A binder for this site on the Flavobacterium DUF4238 domain-containing protein faces a problem of mixed chemistry: the largely helical surface intersperses aliphatic and aromatic side chains with charges of both signs. Covering the former sheds water favorably, whereas burying the latter without a partner is costly.

Target sequence: MCTKRKHHYVWREYLRSWSCKEKIYSYIKSENKIVEPNLMGVAQQRFFYSLEEFSIEEELILNELVRQYSNSEASLKINLELLNIYTSYSRLKRLDKENTFETNSEKEIEKLAKILELVRTNLFEEFHSIIENYGKKVVKIKNFEDIQMFENDDDLFFTMIFLCSQFLRTKKMKTSLELVFNKSEFIIPKYTNILSLVFANSLAISLSQNENIKYIFYENETEIKFLTSDQPLMNLLINDKDENGKVKNFELYYPINPKVAIVIHFANQNLKYERIKIDTQKVTILNDFLFEYAEEFVFADNEEQLIKYKNRR

Starting design, a two-helix minibinder of 68 residues: MEEEEEEEEELDDLLKEVEKFIELLRKNNLFPFFGFGKGGWRQLLKFMTKVFKKLEKYLERKRKKKKK

This is the structural model for those sequences.
């Protein structure tokens, strides 16, 4: 049994809030189809976090993107350390290929191969599992009082790392990466794995250093429940761009369960936390946004809400 | 032979270091080693880089010996 199962615990428990009797209503965008699969099947979709080889040209492009996404000296330092981890494997593999030797003992060859495989897979998988484990506190939020966890600097920072690591999985960012690397979508996960963490580090550092970060806690007592998707974290201001095409600001929306969602935003106001009983119109607006940004799957706790989107095709 | 034994010991030490670090991460026992928050996060990243640099140095030494 692989220890990687524990990292899917957070994703499974997140989706469980939208399930009934271990089944979950799922809309499949590519097929325009509503299904009700077992939660375990849906939740066991796996990312294997392993290091992949980058060419020298790819490393140069990554360096430029790392600098572009690093918005302070503090974030740049951390992101360059992260880049080093990802590119070090490529250098090791190039050196290893140069060390094909008749003179190496069988023991040396075996030990080196074991070390390189551990580095490529197990070490890196456990590194990423730390990030995903911070999501455990987020999926347990049910009441306004629960978001007081953000008063703890460590909980806040690592929660932001967890949430923000999901950000680069949007279709828009994938399209941008296809243009930069001139590569097909089959190769995009190779780049999104590092860049999602680069963005998460930069944003988490910025959020932890900004006194104007405020939190909205939406309580949804309406008949229209929050949806979720395979891309649950959204910047609601993604289309508000400056003259250079850059996103001007962030309003990060995250549905926690069908009745509760949070927004993380910048506001010049006294209260760090705002509690709002959200109305049906606003819930519908948020669900429409989420539907548009979902990559493939949209989830709901009831079939009727998904039928509306199927019929719009 | 003495040189070969020294290199095998270095690989054994590197393997043990990697395995120990993987187990540390798996157990989530980072606090005594790296501290908390942003600072601990950066130290974790630096430690991972150090592991890779040791492996690179080993392979680079092997490459240079081959050329002689």
């Amino acid at each position: 049994m692989c220890t990687k199962r524990k990292h899917h615990y957070v994703w499974r428990e997140y989706l469980r809030s939208w399930s009934c009797k271990e089944k979950i209503y799922s809309y499949i965008k590519s097929e325009n189809k509503i299904v009700e699969p077992n939660l375990m099947g849906v939740a066991q979709q796996r990312f294997f976090y392993s290091l992949e080889e980058f060419s020298i040209e790819e490393e140069l492009i990554l360096n430029e993107l790392v600098r572009q996404y690093s918005n302070s000296e503090a974030s740049l330092k951390i992101n360059l350390e992260l880049l080093n981890i990802y590119t070090s494997y490529s250098r090791l593999k190039r050196l290893d290929k140069e060390n094909t030797f008749e003179t190496n003992s069988e023991k040396e060859i075996e030990k080196l191969a074991k070390i390189l495989e551990l580095v490529r897979t197990n070490l890196f998988e456990e590194f990423h599992s730390i990030i995903e484990n911070y999501g455990k506190k987020v999926v347990k939020i049910k009441n306004f009082e629960d978001i007081q966890m953000f008063e703890n600097d460590d909980d806040l920072f690592f929660t932001m790392i967890f949430l923000c690591s999901q950000f680069l999985r949007t279709k828009k960012m994938k399209t941008s990466l296809e243009l930069v690397f001139n590569k097909s979508e089959f190769i995009i996960p190779k780049y999104t794995n590092i860049l999602s963490l680069v963005f998460a580090n930069s944003l988490a550092i910025s959020l932890s250093q900004n006194e104007n970060i405020k939190y909205i806690f939406y309580e949804n007592e309406t008949e229209i429940k929050f949806l979720t998707s395979d891309q649950p974290l959204m910047n609601l201001l993604i289309n508000d761009k400056d003259e250079n095409g850059k996103v001007k600001n962030f309003e990060l929306y995250y549905p926690i369960n069908p009745k509760v969602a949070i927004v993380i935003h910048f506001a010049n106001q006294n209260l760090k936390y705002e509690r709002i009983k959200i109305d049906t119109q606003k819930v519908t607006i948020l669900n429409d946004f989420l539907f548009e940004y979902a990559e493939e799957f949209v989830f709901a706790d009831n079939e009727e809400q998904l039928i509306k989107y199927k019929n719009r095709r | 032979m003495e040189e070969e034994e020294e290199e095998e010991e270095e690989l054994d030490d590197l393997l043990k270091e990697v395995e120990k670090f993987i187990e540390l991460l798996r157990k989530n026992n980072l606090f005594p080693f790296f501290g908390f928050g942003k600072g601990g996060w950066r130290q974790l990243l630096k430690f991972m880089t150090k592991v890779f640099k040791k492996l690179e140095k080993y392979l680079e030494r092997k490459r240079k010996k081959k050329k002689k």

All structures and outcomes described here were computed, and none was measured in an experiment. Each candidate was built on, and compared with, the current lead, initially the starting design.

## Candidate 1

K66L was predicted to be neutral and was not retained. Near the end of binder helix 2, a hydrogen bond to the backbone of target E98 gave way to contacts with target E102 and T103, apparently an even trade.

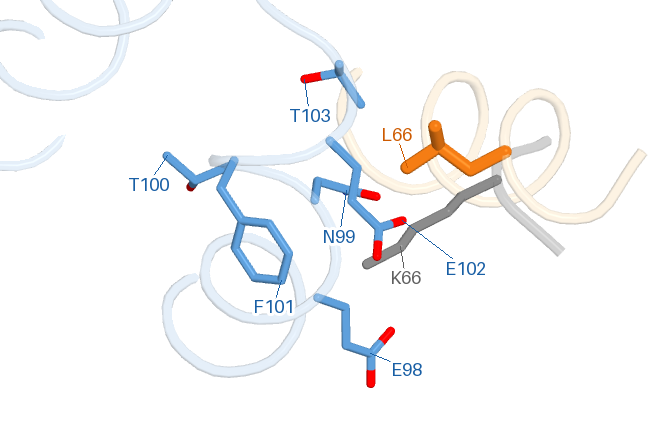
K66L beside target E98, E102 and T103, with the old side chain gray, the new one orange and target residues blue. Only one of the repeated predictions is pictured each time, with dashes for its possible hydrogen bonds; some don't hold up in repeat predictions, and the text doesn't count them.

## Candidate 2

N28T+L55I+E56K+K62D ranked far worse, and no reliable complex could be modelled. In the lead, binder E56 and K62 formed salt bridges with target R91 and E108, respectively. Reversing both charges plausibly created repulsion, although reshaping binder L55, which lay against target L92 and I115, may also have contributed.

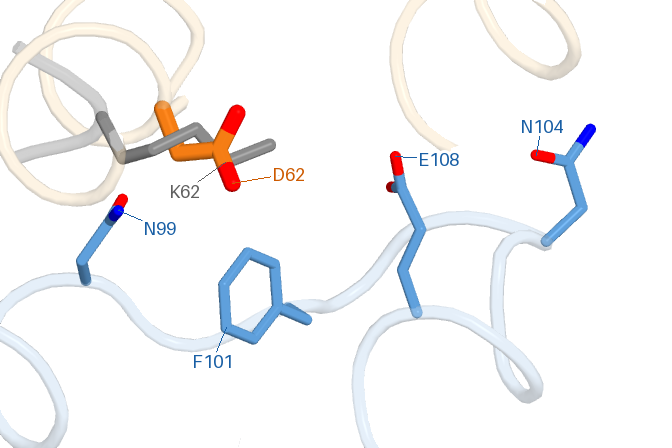
K62D near target N104 and E108.

## Candidate 3

E7N+K62L ranked lower. Binder N7 removed a negative charge near target E108, but L62 surrendered the salt bridge to that residue and touched target N104 instead. The lost attraction may have outweighed the relief from repulsion.

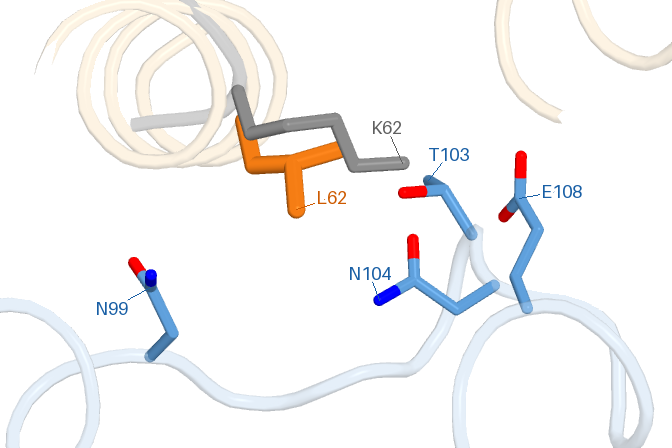
K62L with target N99, N104 and E108.

## Candidate 4

Predicted affinity decreased with K20D+F36G+W41R+K64E. Binder W41 had occupied a pocket lined by target F127, I131, F157 and F158, hydrogen-bonding to N201. Of these, arginine kept only F127, while pairing with target E81. Glycine in the binder loop also gave up contact with target D154, and binder positions 20 and 64 had no lasting partners. Reduced aromatic burial is a likely explanation.

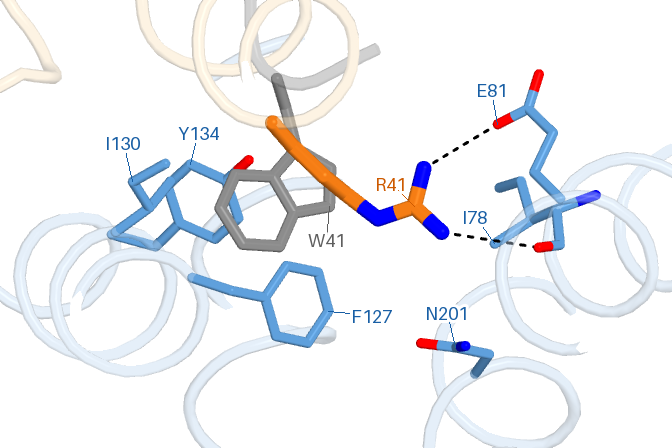
W41R among target I78, E81 and F127, with the old binder superimposed on the new pose.

## Candidate 5

R63I ranked better and became the current lead. This helix 2 position lost its salt bridge to target E98 but still touched L95 and E98, and now reached target N99 and F101. A compact hydrophobic side chain seemed to suit the leucine and phenylalanine here better than a flexible charged one.

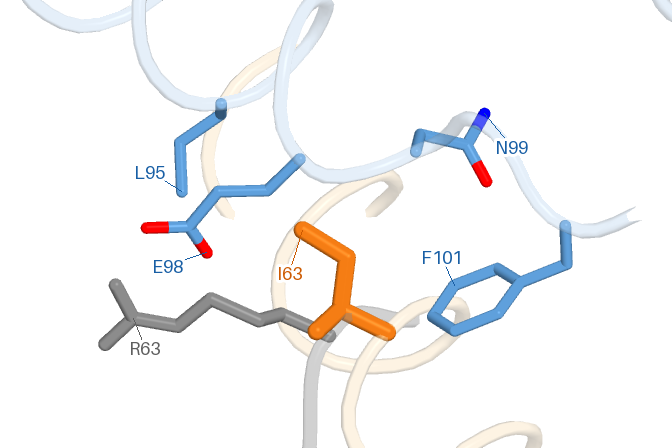
R63I beside target L95, E98, N99 and F101.

## Candidate 6

L15Y+V18A+F52L+E56D ranked far lower, with no dependable binding geometry. Binder F52 had nestled among target residues including I85, Y89, L92 and V119, while binder V18 met target L118 and V119. Shrinking both probably eroded hydrophobic packing, though the shorter acid opposite target R91 or the bulkier residue opposite K114 could share responsibility.

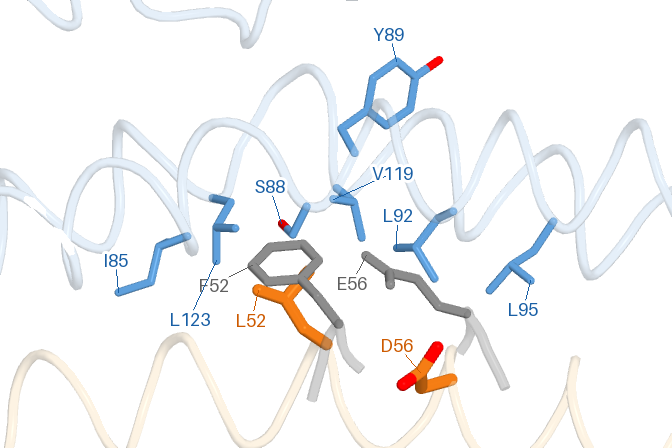
F52L+E56D near target I85, Y89, L92 and L95.

## Candidate 7

E4I left predicted affinity essentially unchanged and was not adopted. Both side chains, at the start of binder helix 1, only grazed target S105, so isoleucine presumably found little to cover.

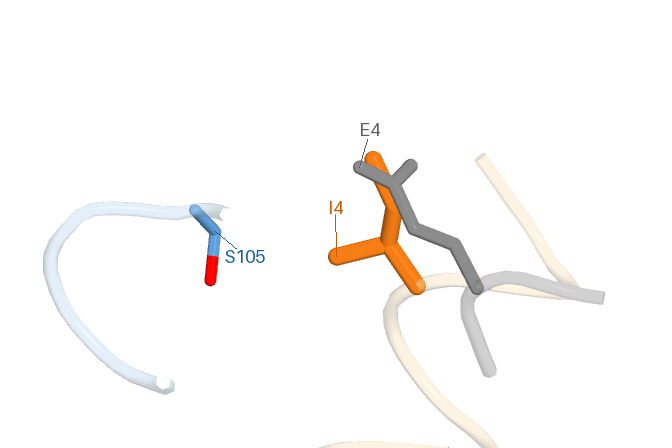
E4I and target S105.

## Candidate 8

E56K+I63L was predicted to be deleterious. Binder K56 lost the salt bridge to target R91 and scarcely reached L92 and L95, while binder L63 retained only target E98. Placing a positive charge opposite arginine was a plausible cause, but this pair alone could not establish it.

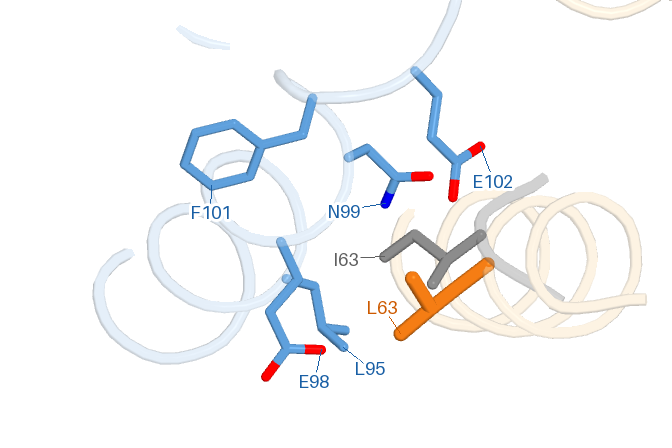
I63L near target L95, E98, F101 and E102.

## Candidate 9

E8D ranked level with the current lead, which stayed in place. The shorter acid on helix 1 kept a salt bridge to target K111 and lost the one to K107, suggesting that the latter added little.

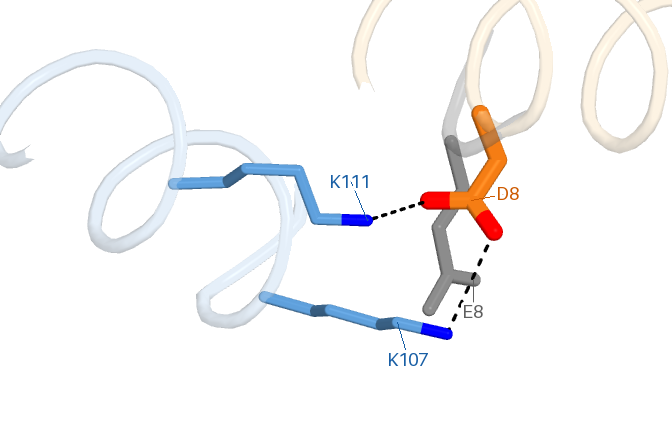
E8D with target K107 and K111.

## Candidate 10

E7M+E8K+L55M+K62L was expected to reduce affinity. Binder M55 additionally reached target L116, but M7 found no stable partner. Binder K8 forfeited salt bridges to target K107 and K111, and binder L62 lost the one to target E108. These electrostatic losses may have exceeded the packing gain.

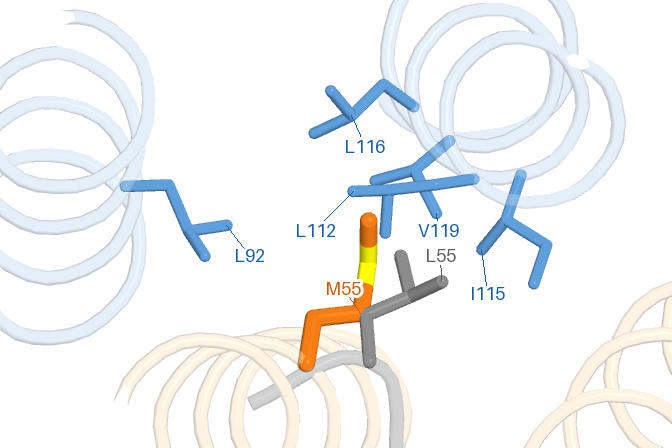
L55M among target L92, I115 and L116.

## Candidate 11

V18G alone ranked far worse, and the binder could not be placed reliably. Valine had joined helix 1 to target L118 and V119. Glycine offers no side chain and favors helices poorly, so both packing and helix stability may have suffered.

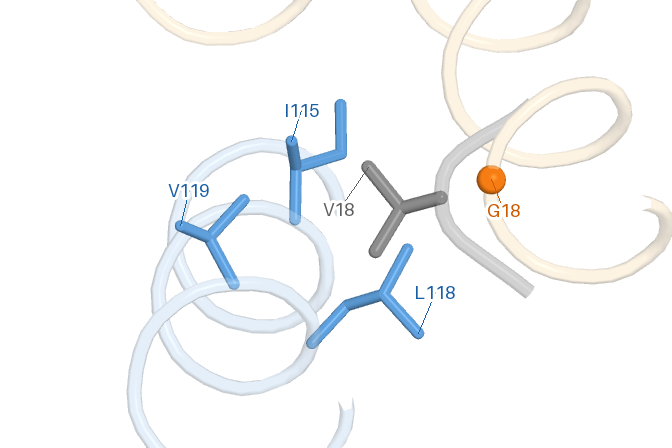
V18G opposite target I115, L118 and V119.

## Candidate 12

I63L by itself was predicted to be neutral, and the lead kept isoleucine. Leucine contacted the same target residues, L95, E98, N99 and F101. This tolerance pointed to E56K as the main liability in candidate 8.

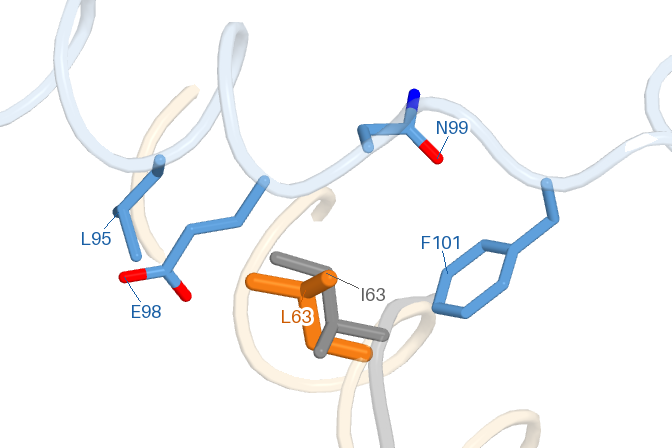
I63L beside target L95, E98, N99 and F101.

## Candidate 13

Predicted affinity decreased sharply with L15V+K53Q+E56N+I63T. Binder N56 exchanged the salt bridge to target R91 for hydrogen bonds to the target backbone. Binder T63 hydrogen-bonded to target N99 but left L95 and F101. Because binder V15 kept its partners and Q53 removed a like-charge pairing, positions 56 and 63 seemed the likelier causes.

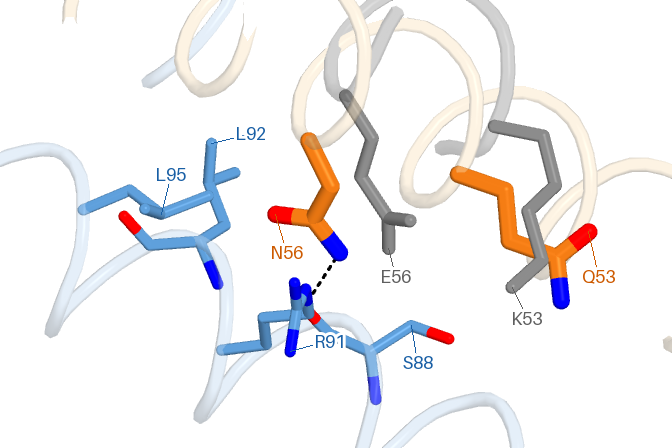
K53Q+E56N near target S88, R91 and L92.

## Candidate 14

L15E+L59Q ranked worse. Binder E15 stayed against target K114 and I115 and added a salt bridge to K114. Binder Q59 hydrogen-bonded to target N99 but lost L112, hinting that a polar amide fitted this leucine-rich patch poorly.

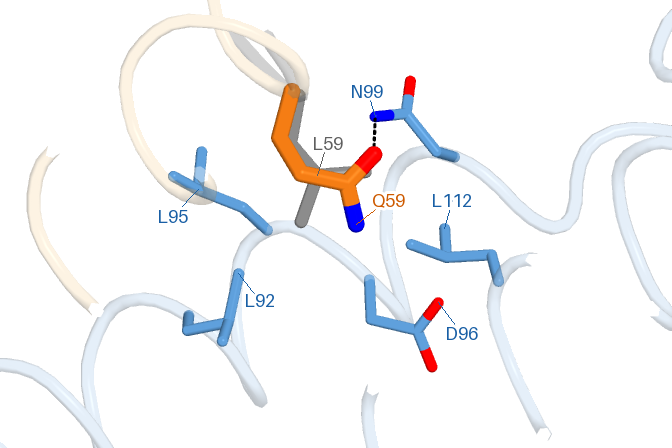
L59Q among target L95, N99 and L112.

## Candidate 15

L15F was predicted to be deleterious. The ring kept target K114 and I115 and added L118, while distant binder I63 lost target F101. These contacts did not clearly explain the decline.

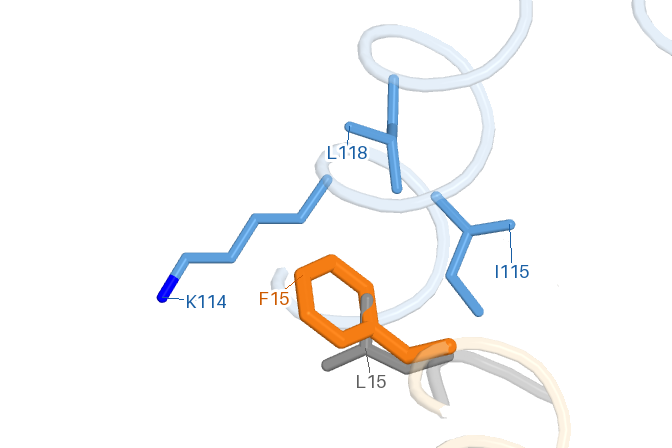
L15F with target K114, I115 and L118.

## Candidate 16

L15E+W41Y was expected to enhance affinity, and both mutations entered the current lead. Binder E15 formed salt bridges with target K111 and K114. Binder Y41 preserved the hydrogen bond to target N201 and contacts with F127, I131 and F157, while adding I78, Y134 and I161. The smaller polar aromatic may have fitted the pocket better, although neither mutation was tested alone.

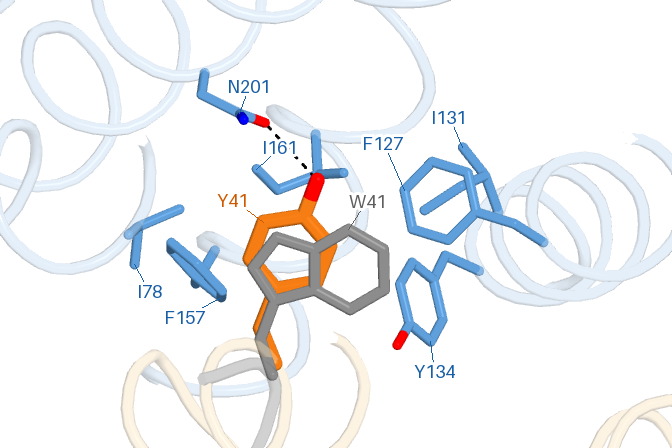
W41Y among target I78, F127, Y134, F157 and N201.

## Candidate 17

I22L+E23G+K38Y+E60K ranked higher and was carried forward. At the start of binder helix 2, Y38 kept target I78 and F157 and gained A74, including a hydrogen bond to its backbone. Binder L22 traded target E126 for M1 and L123. Binder G23 remained outside the interface, and K60 still touched target L95. Added packing at positions 22 and 38 could explain the gain, but their contributions were not separated.

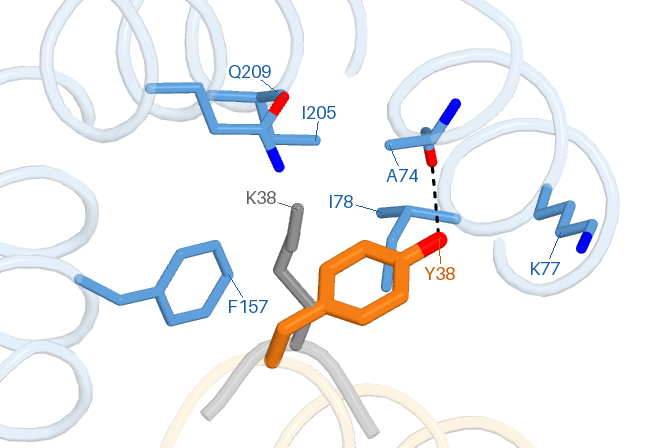
K38Y beside target A74, I78 and F157.

## Final design and site preferences

The best design overall was candidate 17, which carried L15E+I22L+E23G+K38Y+W41Y+E60K+R63I. It ranked far better than the start, and its interface was predicted with confidence.

Final sequence: MEEEEEEEEELDDLEKEVEKFLGLLRKNNLFPFFGFGYGGYRQLLKFMTKVFKKLEKYLKRKIKKKKK

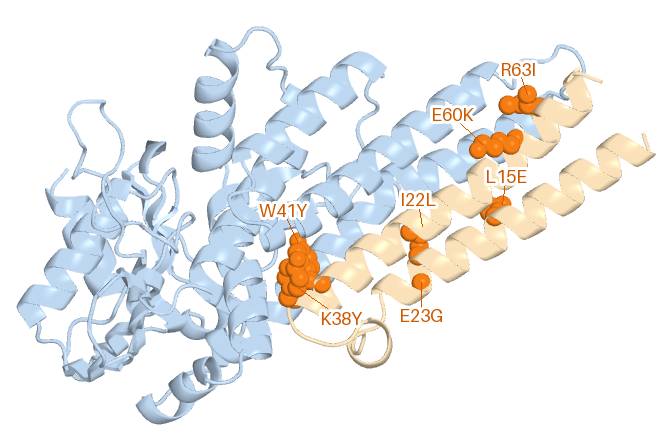
The final complex, with the target pale blue, the binder pale orange and side chains that differ from the start as orange spheres.

The predictions favored a continuous hydrophobic face across both binder helices. Binder V18, L22, L45, M48, F52, L55 and L59 covered the target surface around I85, L92, I115, L123 and F127, although only V18 was probed singly. At one end, the preferred design placed tyrosines at binder positions 38 and 41, combining ring burial with hydrogen bonds to target A74 and N201. At the other, isoleucine or leucine suited binder position 63, beside target L95 and F101.

Along the edges, the predictions favored complementary charges: an acid at binder position 8 near target K111, and binder E15, E56 and K62 opposite target K114, R91 and E108, respectively. They disfavored glycine at binder position 18, phenylalanine at 15 and lysine at 56. With less certainty, since the mutations came in groups, they also argued against arginine at 41, a smaller residue at 52, polar residues at 59 or 63, and removal of the positive charge at 62.